The target is a DUF1987 domain-containing protein from a Bacteroidota bacterium.

Target sequence: MELLRIESTKFTPGILLDPHTHVLEFYGFSLPENAIEFYDPVIHWIANYKNKILSMSAFPNIHVIFKFSYFNSSSLRKIIEIFGHFSELYHKGVPITISWQYDSEDLSMAESGKEIGEIAKIPVTLVAYN

Starting antibody Fv, with heavy (HC) and light (LC) chains each numbered sequentially: VH: QVQLQESGGGLVQPRGSLKLSCAASGFTDNVYEENWVRQAPGKGLEWVARIIGVGPLEATYYADSVRDRFTISRDDSQSMLYLQMNNLKTEDTGIYYCVRVLLLLRMEYWGQGTTLTVSS VL: DIQLTQSPSSLAVSAGEKVTMNCKSSQNLLDSIEIIIFFAWYRQKPGQSPKLLIYWYNKRYSGVPDRFTGSGSGTDFTLTISSVQAEDLAVYYCKQRDGGTTFGGGTKLEIK

Predicted starting complex, target first:
């Protein structure tokens, strides 16, 4: 399966999903006019990636990195859906880690990462910057 | 205009069962977590259970003192939160509060409480 | 679970006095760069439901008067009321949500 790359814009996040290095990155601002249209191709890719990983004889280490500056409620629903796929990998024994990076002055963003991890039942490592 | 109202408390014998309800009104945000918190007579606050989630993903969490005896649930179509309590013990006696937290707004709301008495 | 121990269990002061109460955590509540996020203070007036005063250890909740200040580090947390008023008669609780969810045992404040 091929690498998925979406360049960030002022209102939509950058996304880089590398199925060869197993590094999955989400960053920037998430205010898409239509969250379904923006995220559903990403979610479809992740679902296929999950199935490929689960078919392997030995699981790779997967590193997921979130570095949002902001996101709205429609994006939150899609982010939680994405976490659902990562949670399935985690509970099936895949060594997957989730790093939720936040500006040290944005404690609301840090709290969101903790809450999303609780909803999805997957550990989230909160990583401050600045 | 937002309001949470608990109901369903009463007097129950040990090992009995009871279901508490919490009706929510005036809320427009549907991304929230809900909790039950209790307070024994003359004692402090004890967190009991949490339900949190959106759409198909939902997680429940319980204090060790109530795990496997209590079940938190909700019905979003009726704006209701429930706590099913089985195998009740005298130490479960107290006022039970429902608490709603709006995740993105960081706003927290408490009901007025409903009283459970577990007594022989 | 993370245990919270509040002190003193009760105190009585005159209106206008400064009050300090403490909450001690059994475990360090700092993240990877020593930020305390999941700590709060509540006030419960007689016959009323608890109300949130302070979240993120030092941020006042909406509508909370300036006389309430939260502070702390690691395991030691403090709620300060700079000039106590009659309506501050209440029990005060600390709460953590870093590991599980637990409340302190409370500090009862009486006004002479």
């Amino acid at each position: 399966m091929e690498l998925l790359r979406i360049e960030s814009t002022k209102f939509t996040p950058g996304i880089l999903l590398d199925p060869h290095t197993h590094v999955l990155e989400f960053y920037g601002f998430s205010l898409p006019e239509n969250a379904i249209e923006f995220y559903d191709p990403v979610i479809h890719w992740i679902a296929n990636y999950k199935n490929k990983i689960l078919s392997m004889s030995a699981f790779p280490n997967i590193h997921v990195i979130f570095k949002f500056s902001y996101f709205n409620s429609s994006s939150l629903r899609k982010i939680i859906e994405i976490f659902g796929h990562f949670s399935e990998l985690y509970h099936k024994g895949v060594p997957i880690t989730i790093s939720w990076q936040y500006d040290s002055e944005d404690l609301s963003m840090a709290e969101s990462g903790k809450e999303i991890g609780e909803i999805a039942k997957i550990p989230v490592t909160l990583v401050a910057y600045n | 205009q937002v309001q949470l109202q608990e109901s369903g408390g009463g007097l129950v014998q040990p090992r009995g069962s009871l279901k508490l309800s919490c009706a929510a009104s005036g809320f427009t945000d549907n991304v929230y977590e809900e909790n039950w918190v209790r307070q024994a007579p003359g004692k402090g606050l004890e967190w009991v259970a949490r339900i949190i989630g959106v759409g198909p993903l939902e997680a429940t969490y319980y204090a060790d003192s109530v795990r496997d005896r209590f079940t938190i649930s909700r019905d979003d179509s009726q704006s209701m939160l429930y706590l099913q309590m089985n195998n009740l013990k005298t130490e479960d006696t107290g006022i039970y509060y429902c608490v709603r937290v709006l995740l993105l707004l960081r706003m927290e709301y408490w009901g007025q409480g409903t009283t459970l008495t577990v007594s022989s | 679970d993370i245990q919270l121990t509040q002190s003193p269990s009760s105190l009585a002061v005159s209106a206008g006095e400064k009050v300090t109460m403490n909450c001690k955590s059994s475990q360090n509540l700092l993240d990877s760069i020593e930020i305390i996020i999941f700590f709060a203070w509540y006030r419960q007036k007689p016959g009323q439901s608890p109300k949130l005063l302070i979240y993120w250890y030092n941020k006042r909740y909406s509508g909370v008067p300036d006389r309430f200040t939260g502070s702390g580090s690691g395991t030691d947390f403090t709620l300060t009321i700079s000039s106590v008023q009659a309506e501050d008669l209440a029990v005060y609780y600390c709460k953590q949500r870093d590991g599980g969810t637990t409340f302190g045992g409370g500090t009862k404040l009486e006004i002479k």

All structures and binding effects described here come from computation, and none has been measured in a lab.

## Trial 1: LC Phe38Tyr

LC Phe38, in CDR-L1, rests against Glu111 and Lys114 on a target helix. The replacement adds a hydroxyl to its ring.

The sequence containing Phe38Tyr is predicted to bind more loosely. The tyrosine keeps both contacts and hydrogen-bonds to target Glu115, but the antibody shifts, and HC Ala59 loses touch with target Ile119 and Lys121. The new bond may not repay that disturbance, and the starting sequence remains the working design.

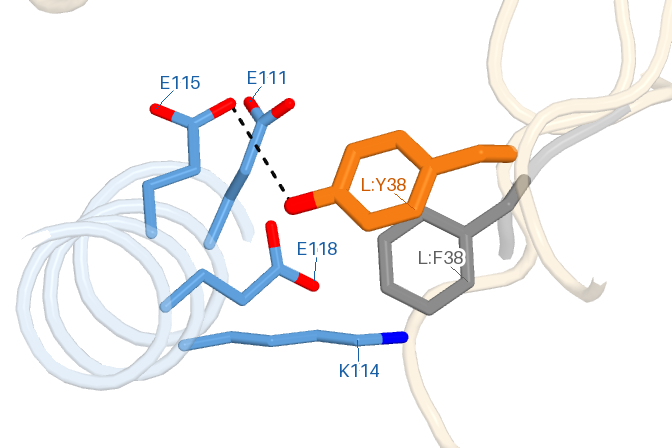
LC Phe38Tyr near target Glu111, Lys114, Glu115 and Glu118, with the old side chain in gray, the new one in orange and target residues in blue. Only one of the repeated predictions is pictured each time, with dashes for its possible hydrogen bonds; a bond that most other predictions lack is treated as absent in the text.

## Trial 2: LC Ile35Trp

LC Ile35, also in CDR-L1, leans on target Ser104 and becomes tryptophan.

Predicted affinity for the Ile35Trp variant drops sharply. The model cannot place the antibody reliably, so there are no new contacts to read. The bulky indole may simply need more room than this spot offers.

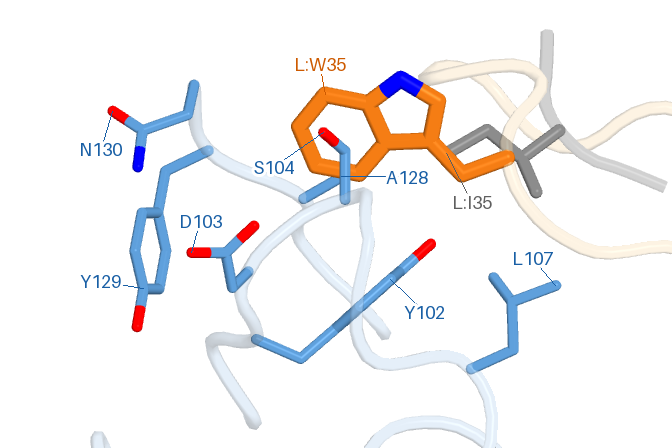
LC Ile35Trp near target Tyr102, Ser104 and Leu107, overlaid on the working design's pose.

## Trial 3: HC Ile52Val, Gly53Ser and Leu57Ile

These replacements all fall in CDR-H2. Ile52 sits against target Ile119, Gly53 grazes the same residue, and Leu57 meets target Ile80.

Set against the working design, the variant shows far inferior predicted binding, with no trustworthy pose. Each change looks mild, but together they may reshape a loop that fits closely over hydrophobic residues. Their individual effects cannot be separated.

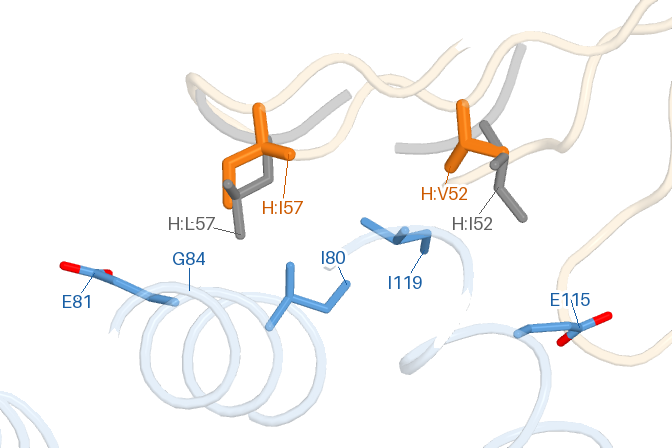
HC Leu57Ile and Ile52Val near target Ile80 and Ile119, overlaid on the working design's pose.

## Trial 4: HC Leu104Gly, LC Ile37Leu and LC Arg97Glu

HC Leu104, in CDR-H3, nestles against target Phe71, Ser73 and Leu76. LC Ile37 brushes target Leu107 and Ala110. LC Arg97, in CDR-L3, forms a salt bridge with target Glu118 and a backbone hydrogen bond to Lys114.

Taken together, the replacements appear to disfavor binding strongly in the prediction, and no dependable complex emerges. Glycine removes a hydrophobic side chain, while glutamate puts a negative charge where Glu118 had a positive partner. Either could be costly, but neither is tested alone here.

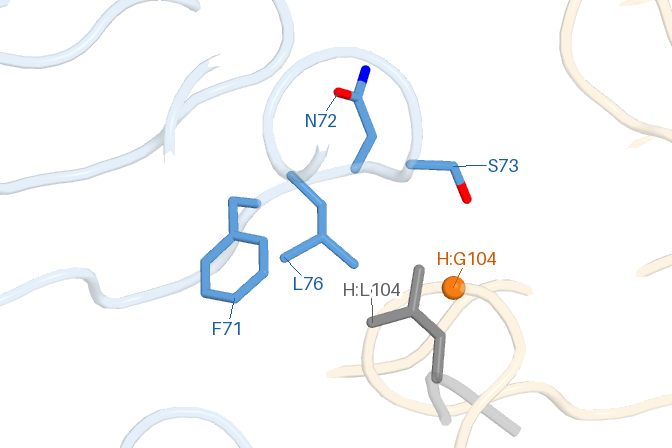
HC Leu104Gly beside target Phe71, Asn72, Ser73 and Leu76.

## Trial 5: HC Ile52Leu

This time HC Ile52, which contacts target Ile119, changes alone to its isomer leucine.

The sequence containing Ile52Leu is expected to bind more loosely. Leucine still reaches Ile119, and LC Glu34 now touches target Lys114, but the framework residue HC Tyr61 no longer rests on target Glu118. Since size and hydrophobicity are unchanged, side-chain shape probably matters here.

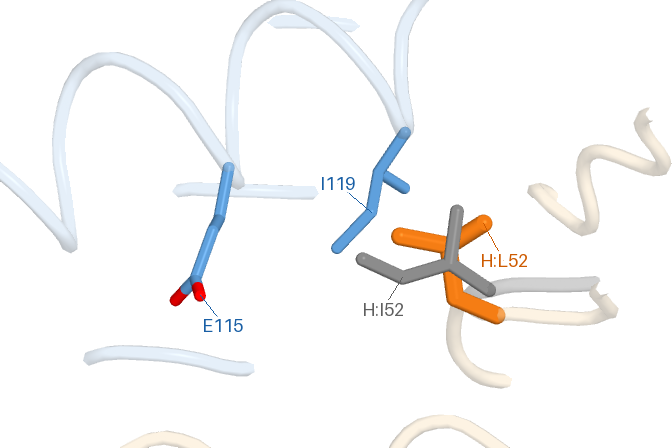
HC Ile52Leu beside target Glu115 and Ile119.

## Trial 6: HC Arg106Tyr

HC Arg106, in CDR-H3, forms salt bridges with target Glu111 and Glu115, and hydrogen-bonds to Ser112 and the backbone of Ser108. Tyrosine takes its place.

Computed affinity for the Arg106Tyr variant falls steeply, and its position on the target becomes uncertain. Arginine's positive charge and hydrogen-bond donors suit this acidic helix face, and a neutral ring probably cannot stand in for them.

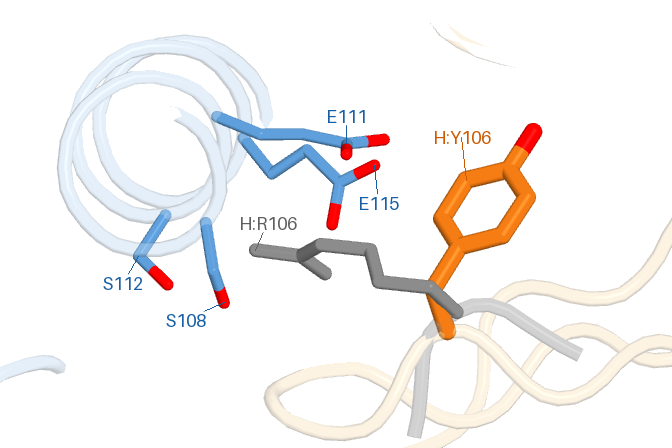
HC Arg106Tyr beside target Ser108, Glu111, Ser112 and Glu115.

## Trial 7: HC Leu103Phe, LC Ser32Thr and LC Phe38Ile

HC Leu103, in CDR-H3, lies against target Glu115. In CDR-L1, Ser32 has no lasting contact, while Phe38 touches target Glu111 and Lys114.

Compared with the working design, this variant's modelled binding is far inferior, and the pose is unresolved. Crowding at HC 103 or losing the ring at LC 38 could contribute, though the trial cannot single out a cause.

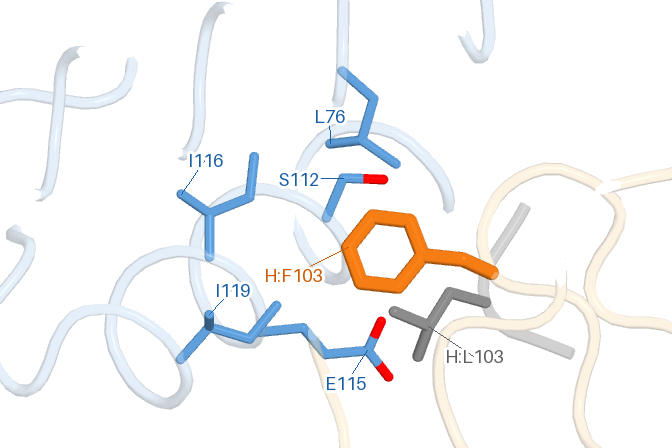
HC Leu103Phe among target Leu76, Ser112, Glu115, Ile116 and Ile119.

## Trial 8: HC Gly53Ala, HC Gly55Gln and LC Ile37Thr

The old residues make little contact. HC Gly53 skims target Ile119, HC Gly55 has no steady partner, and LC Ile37 lightly touches target Leu107 and Ala110.

As a group, the replacements are predicted to disfavor binding heavily, leaving no credible pose. Such sparse contacts do not explain the loss. Glycine allows backbone angles that other residues resist, so CDR-H2 may depend on it, although the polar threonine could also be responsible.

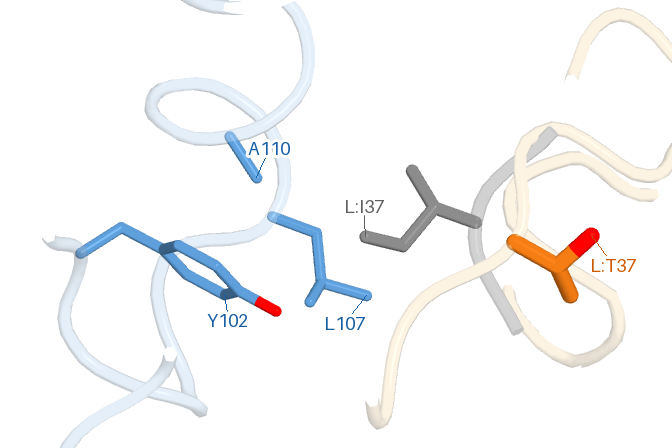
LC Ile37Thr beside target Tyr102, Leu107 and Ala110.

## Trial 9: LC Ile36Lys

LC Ile36, in CDR-L1, has no consistent contact with the target. Lysine swaps its hydrophobic side chain for a positively charged one.

The sequence containing Ile36Lys is predicted to bind much more tightly and becomes the working design. Lys36 makes no steady contact either, but the interface adjusts around it. LC Glu34 gains a salt bridge to target Lys114, LC Trp56 settles against Glu111, and HC Glu33 is no longer close to the like-charged Glu118. Meanwhile, HC Arg106 loses its bridge to Glu115, and LC Phe38 leaves Glu111.

The benefit seems indirect. Lysine may favor a different loop shape, or its charge may complement the acidic target surface from a distance.

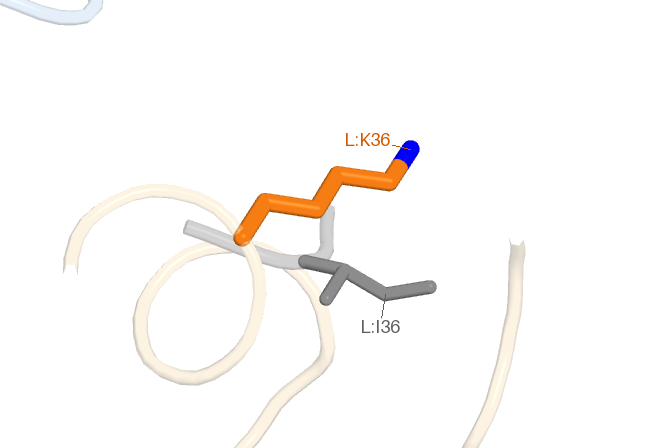
LC Ile36Lys, with no target residue close enough to be drawn.

## Trial 10: HC Leu104Glu

In the new working design, HC Leu104 contacts target Phe71, Asn72, Ser73 and Leu76, where a loop meets a helix. Here it becomes glutamate.

Predicted affinity for the Leu104Glu variant goes down. Of those contacts, only Ser73 survives. A carboxylate is probably a poor match for the nonpolar Phe71 and Leu76, a reading consistent with the earlier variant that had glycine here.

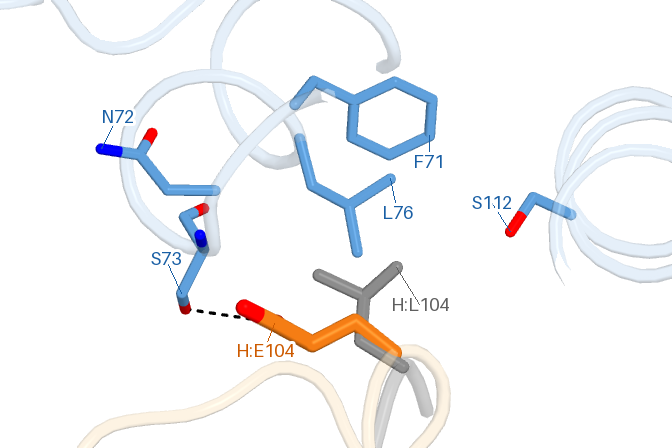
HC Leu104Glu beside target Phe71, Asn72, Ser73 and Leu76.

## Trial 11: HC Val54Phe

HC Val54, in CDR-H2, touches Ile80 on a target helix. Phenylalanine is larger and aromatic.

Against the working design, the variant's computed binding is superior, and Val54Phe is carried forward. The ring keeps Ile80 and extends to target Arg77. Elsewhere, HC Arg50 gains a salt bridge with target Glu118, and LC Ile33 reaches target Leu126. The likely advantage is broader coverage, since a flat ring can lie along both isoleucine and the long arginine side chain.

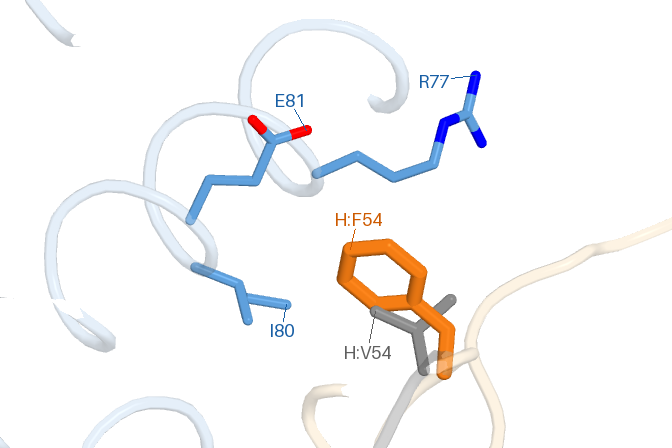
HC Val54Phe beside target Arg77, Ile80 and Glu81.

## Trial 12: LC Trp56Tyr

LC Trp56, in CDR-L2, covers target Leu107, Ser108 and Glu111 and hydrogen-bonds to that glutamate. The replacement is a smaller aromatic residue.

Taken on its own, Trp56Tyr appears roughly binding-neutral in the model. Tyrosine reproduces those contacts, including the hydrogen bond, though the HC Arg50 bridge to target Glu118 disappears. Either ring with a donor group seems adequate, and the working design keeps tryptophan.

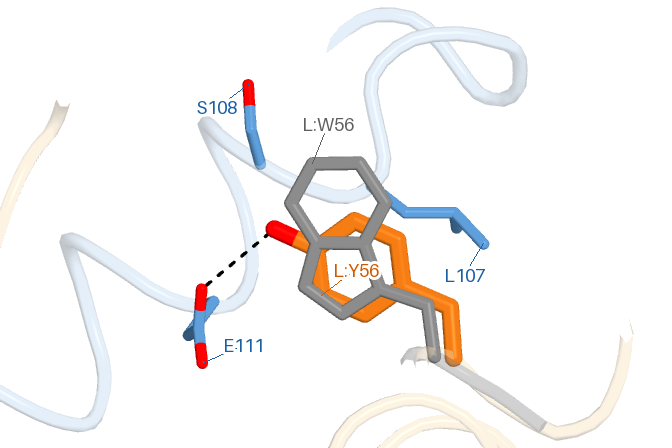
LC Trp56Tyr beside target Leu107, Ser108 and Glu111.

## Trial 13: HC Ala59Arg

HC Ala59, in CDR-H2, tucks against target Ile119 and the loop residue Lys121. Arginine brings length and positive charge.

The sequence containing Ala59Arg is predicted to bind far more loosely. Arginine keeps both contacts and hydrogen-bonds to the backbone of Ile119, but its charge lands near that of Lys121. Across the interface, LC Ile33 and Ile37 lose touch with target Tyr102 and Ala110, respectively. Repulsion and added bulk probably outweigh the new bond.

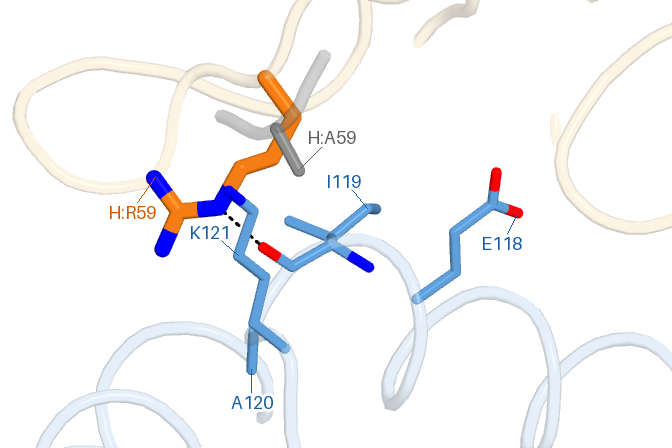
HC Ala59Arg beside target Glu118, Ile119, Ala120 and Lys121.

## Trial 14: HC Asn30Gly, HC Glu58Ser and LC Phe38Tyr

HC Asn30, in CDR-H1, now only grazes target Arg77. HC Glu58, in CDR-H2, brushes target Ile119, and LC Phe38 rests on target Lys114.

Predicted affinity for this variant goes up, making it the working design. Gly30 hydrogen-bonds to Arg77 through its backbone, while Ser58 and Tyr38 keep their predecessors' contacts. That bond may help, as may removing a negative charge near an acidic helix, but no replacement can claim the gain alone. Phe38Tyr lowered predicted affinity in the starting sequence, so either its effect depends on context or the other changes compensate.

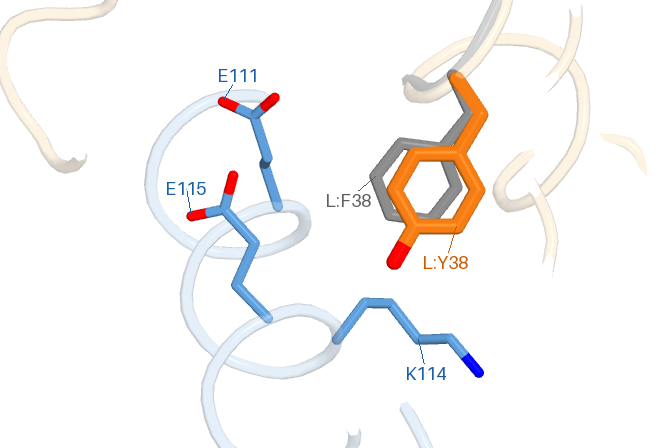
LC Phe38Tyr beside target Glu111, Lys114 and Glu115.

## The resulting design

The best design carries HC Asn30Gly, Val54Phe and Glu58Ser with LC Ile36Lys and Phe38Tyr. Its predicted binding is far better than the starting antibody's, and its interface is modelled with confidence.

Final sequence: VH: QVQLQESGGGLVQPRGSLKLSCAASGFTDGVYEENWVRQAPGKGLEWVARIIGFGPLSATYYADSVRDRFTISRDDSQSMLYLQMNNLKTEDTGIYYCVRVLLLLRMEYWGQGTTLTVSS VL: DIQLTQSPSSLAVSAGEKVTMNCKSSQNLLDSIEIKIYFAWYRQKPGQSPKLLIYWYNKRYSGVPDRFTGSGSGTDFTLTISSVQAEDLAVYYCKQRDGGTTFGGGTKLEIK

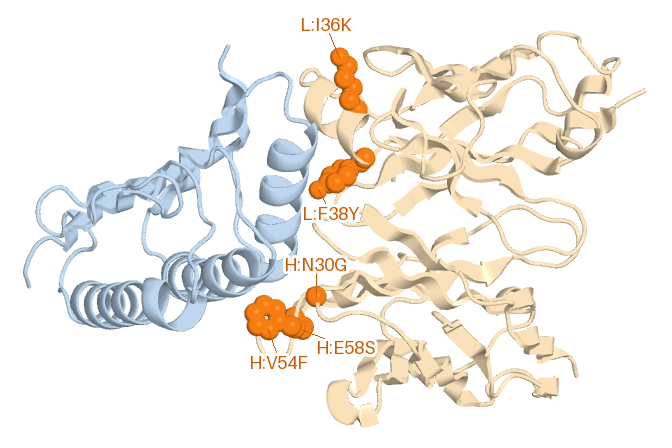
The final complex, with the target in pale blue, the binder in pale orange and side chains that differ from the start as orange spheres.

## What the predictions favor

On the target's hydrophobic patches, the predictions favor closely fitted nonpolar side chains: HC Leu104 against Phe71 and Leu76, HC Phe54 across Arg77 and Ile80, and HC Ile52 with the small Ala59 at Ile119.

Along the charged helix, they favor complementary partners: HC Arg106 for target Glu111, LC Arg97 for Glu118 and LC Glu34 for Lys114, although only Arg106 was tested alone. LC 56 can be tryptophan or tyrosine, covering target Leu107 while hydrogen-bonding to Glu111. Lysine is strongly preferred over isoleucine at LC 36, even without direct contact.

The predictions argue against tryptophan at LC 35, leucine at HC 52, glutamate at HC 104, tyrosine at HC 106 and a long positive side chain at HC 59, next to target Lys121. More tentatively, they favor keeping HC Gly53, HC Gly55 and LC Ile37, which were changed only in combinations. An added hydrogen bond is no guarantee of better predicted binding when it comes with charge repulsion or lost packing elsewhere.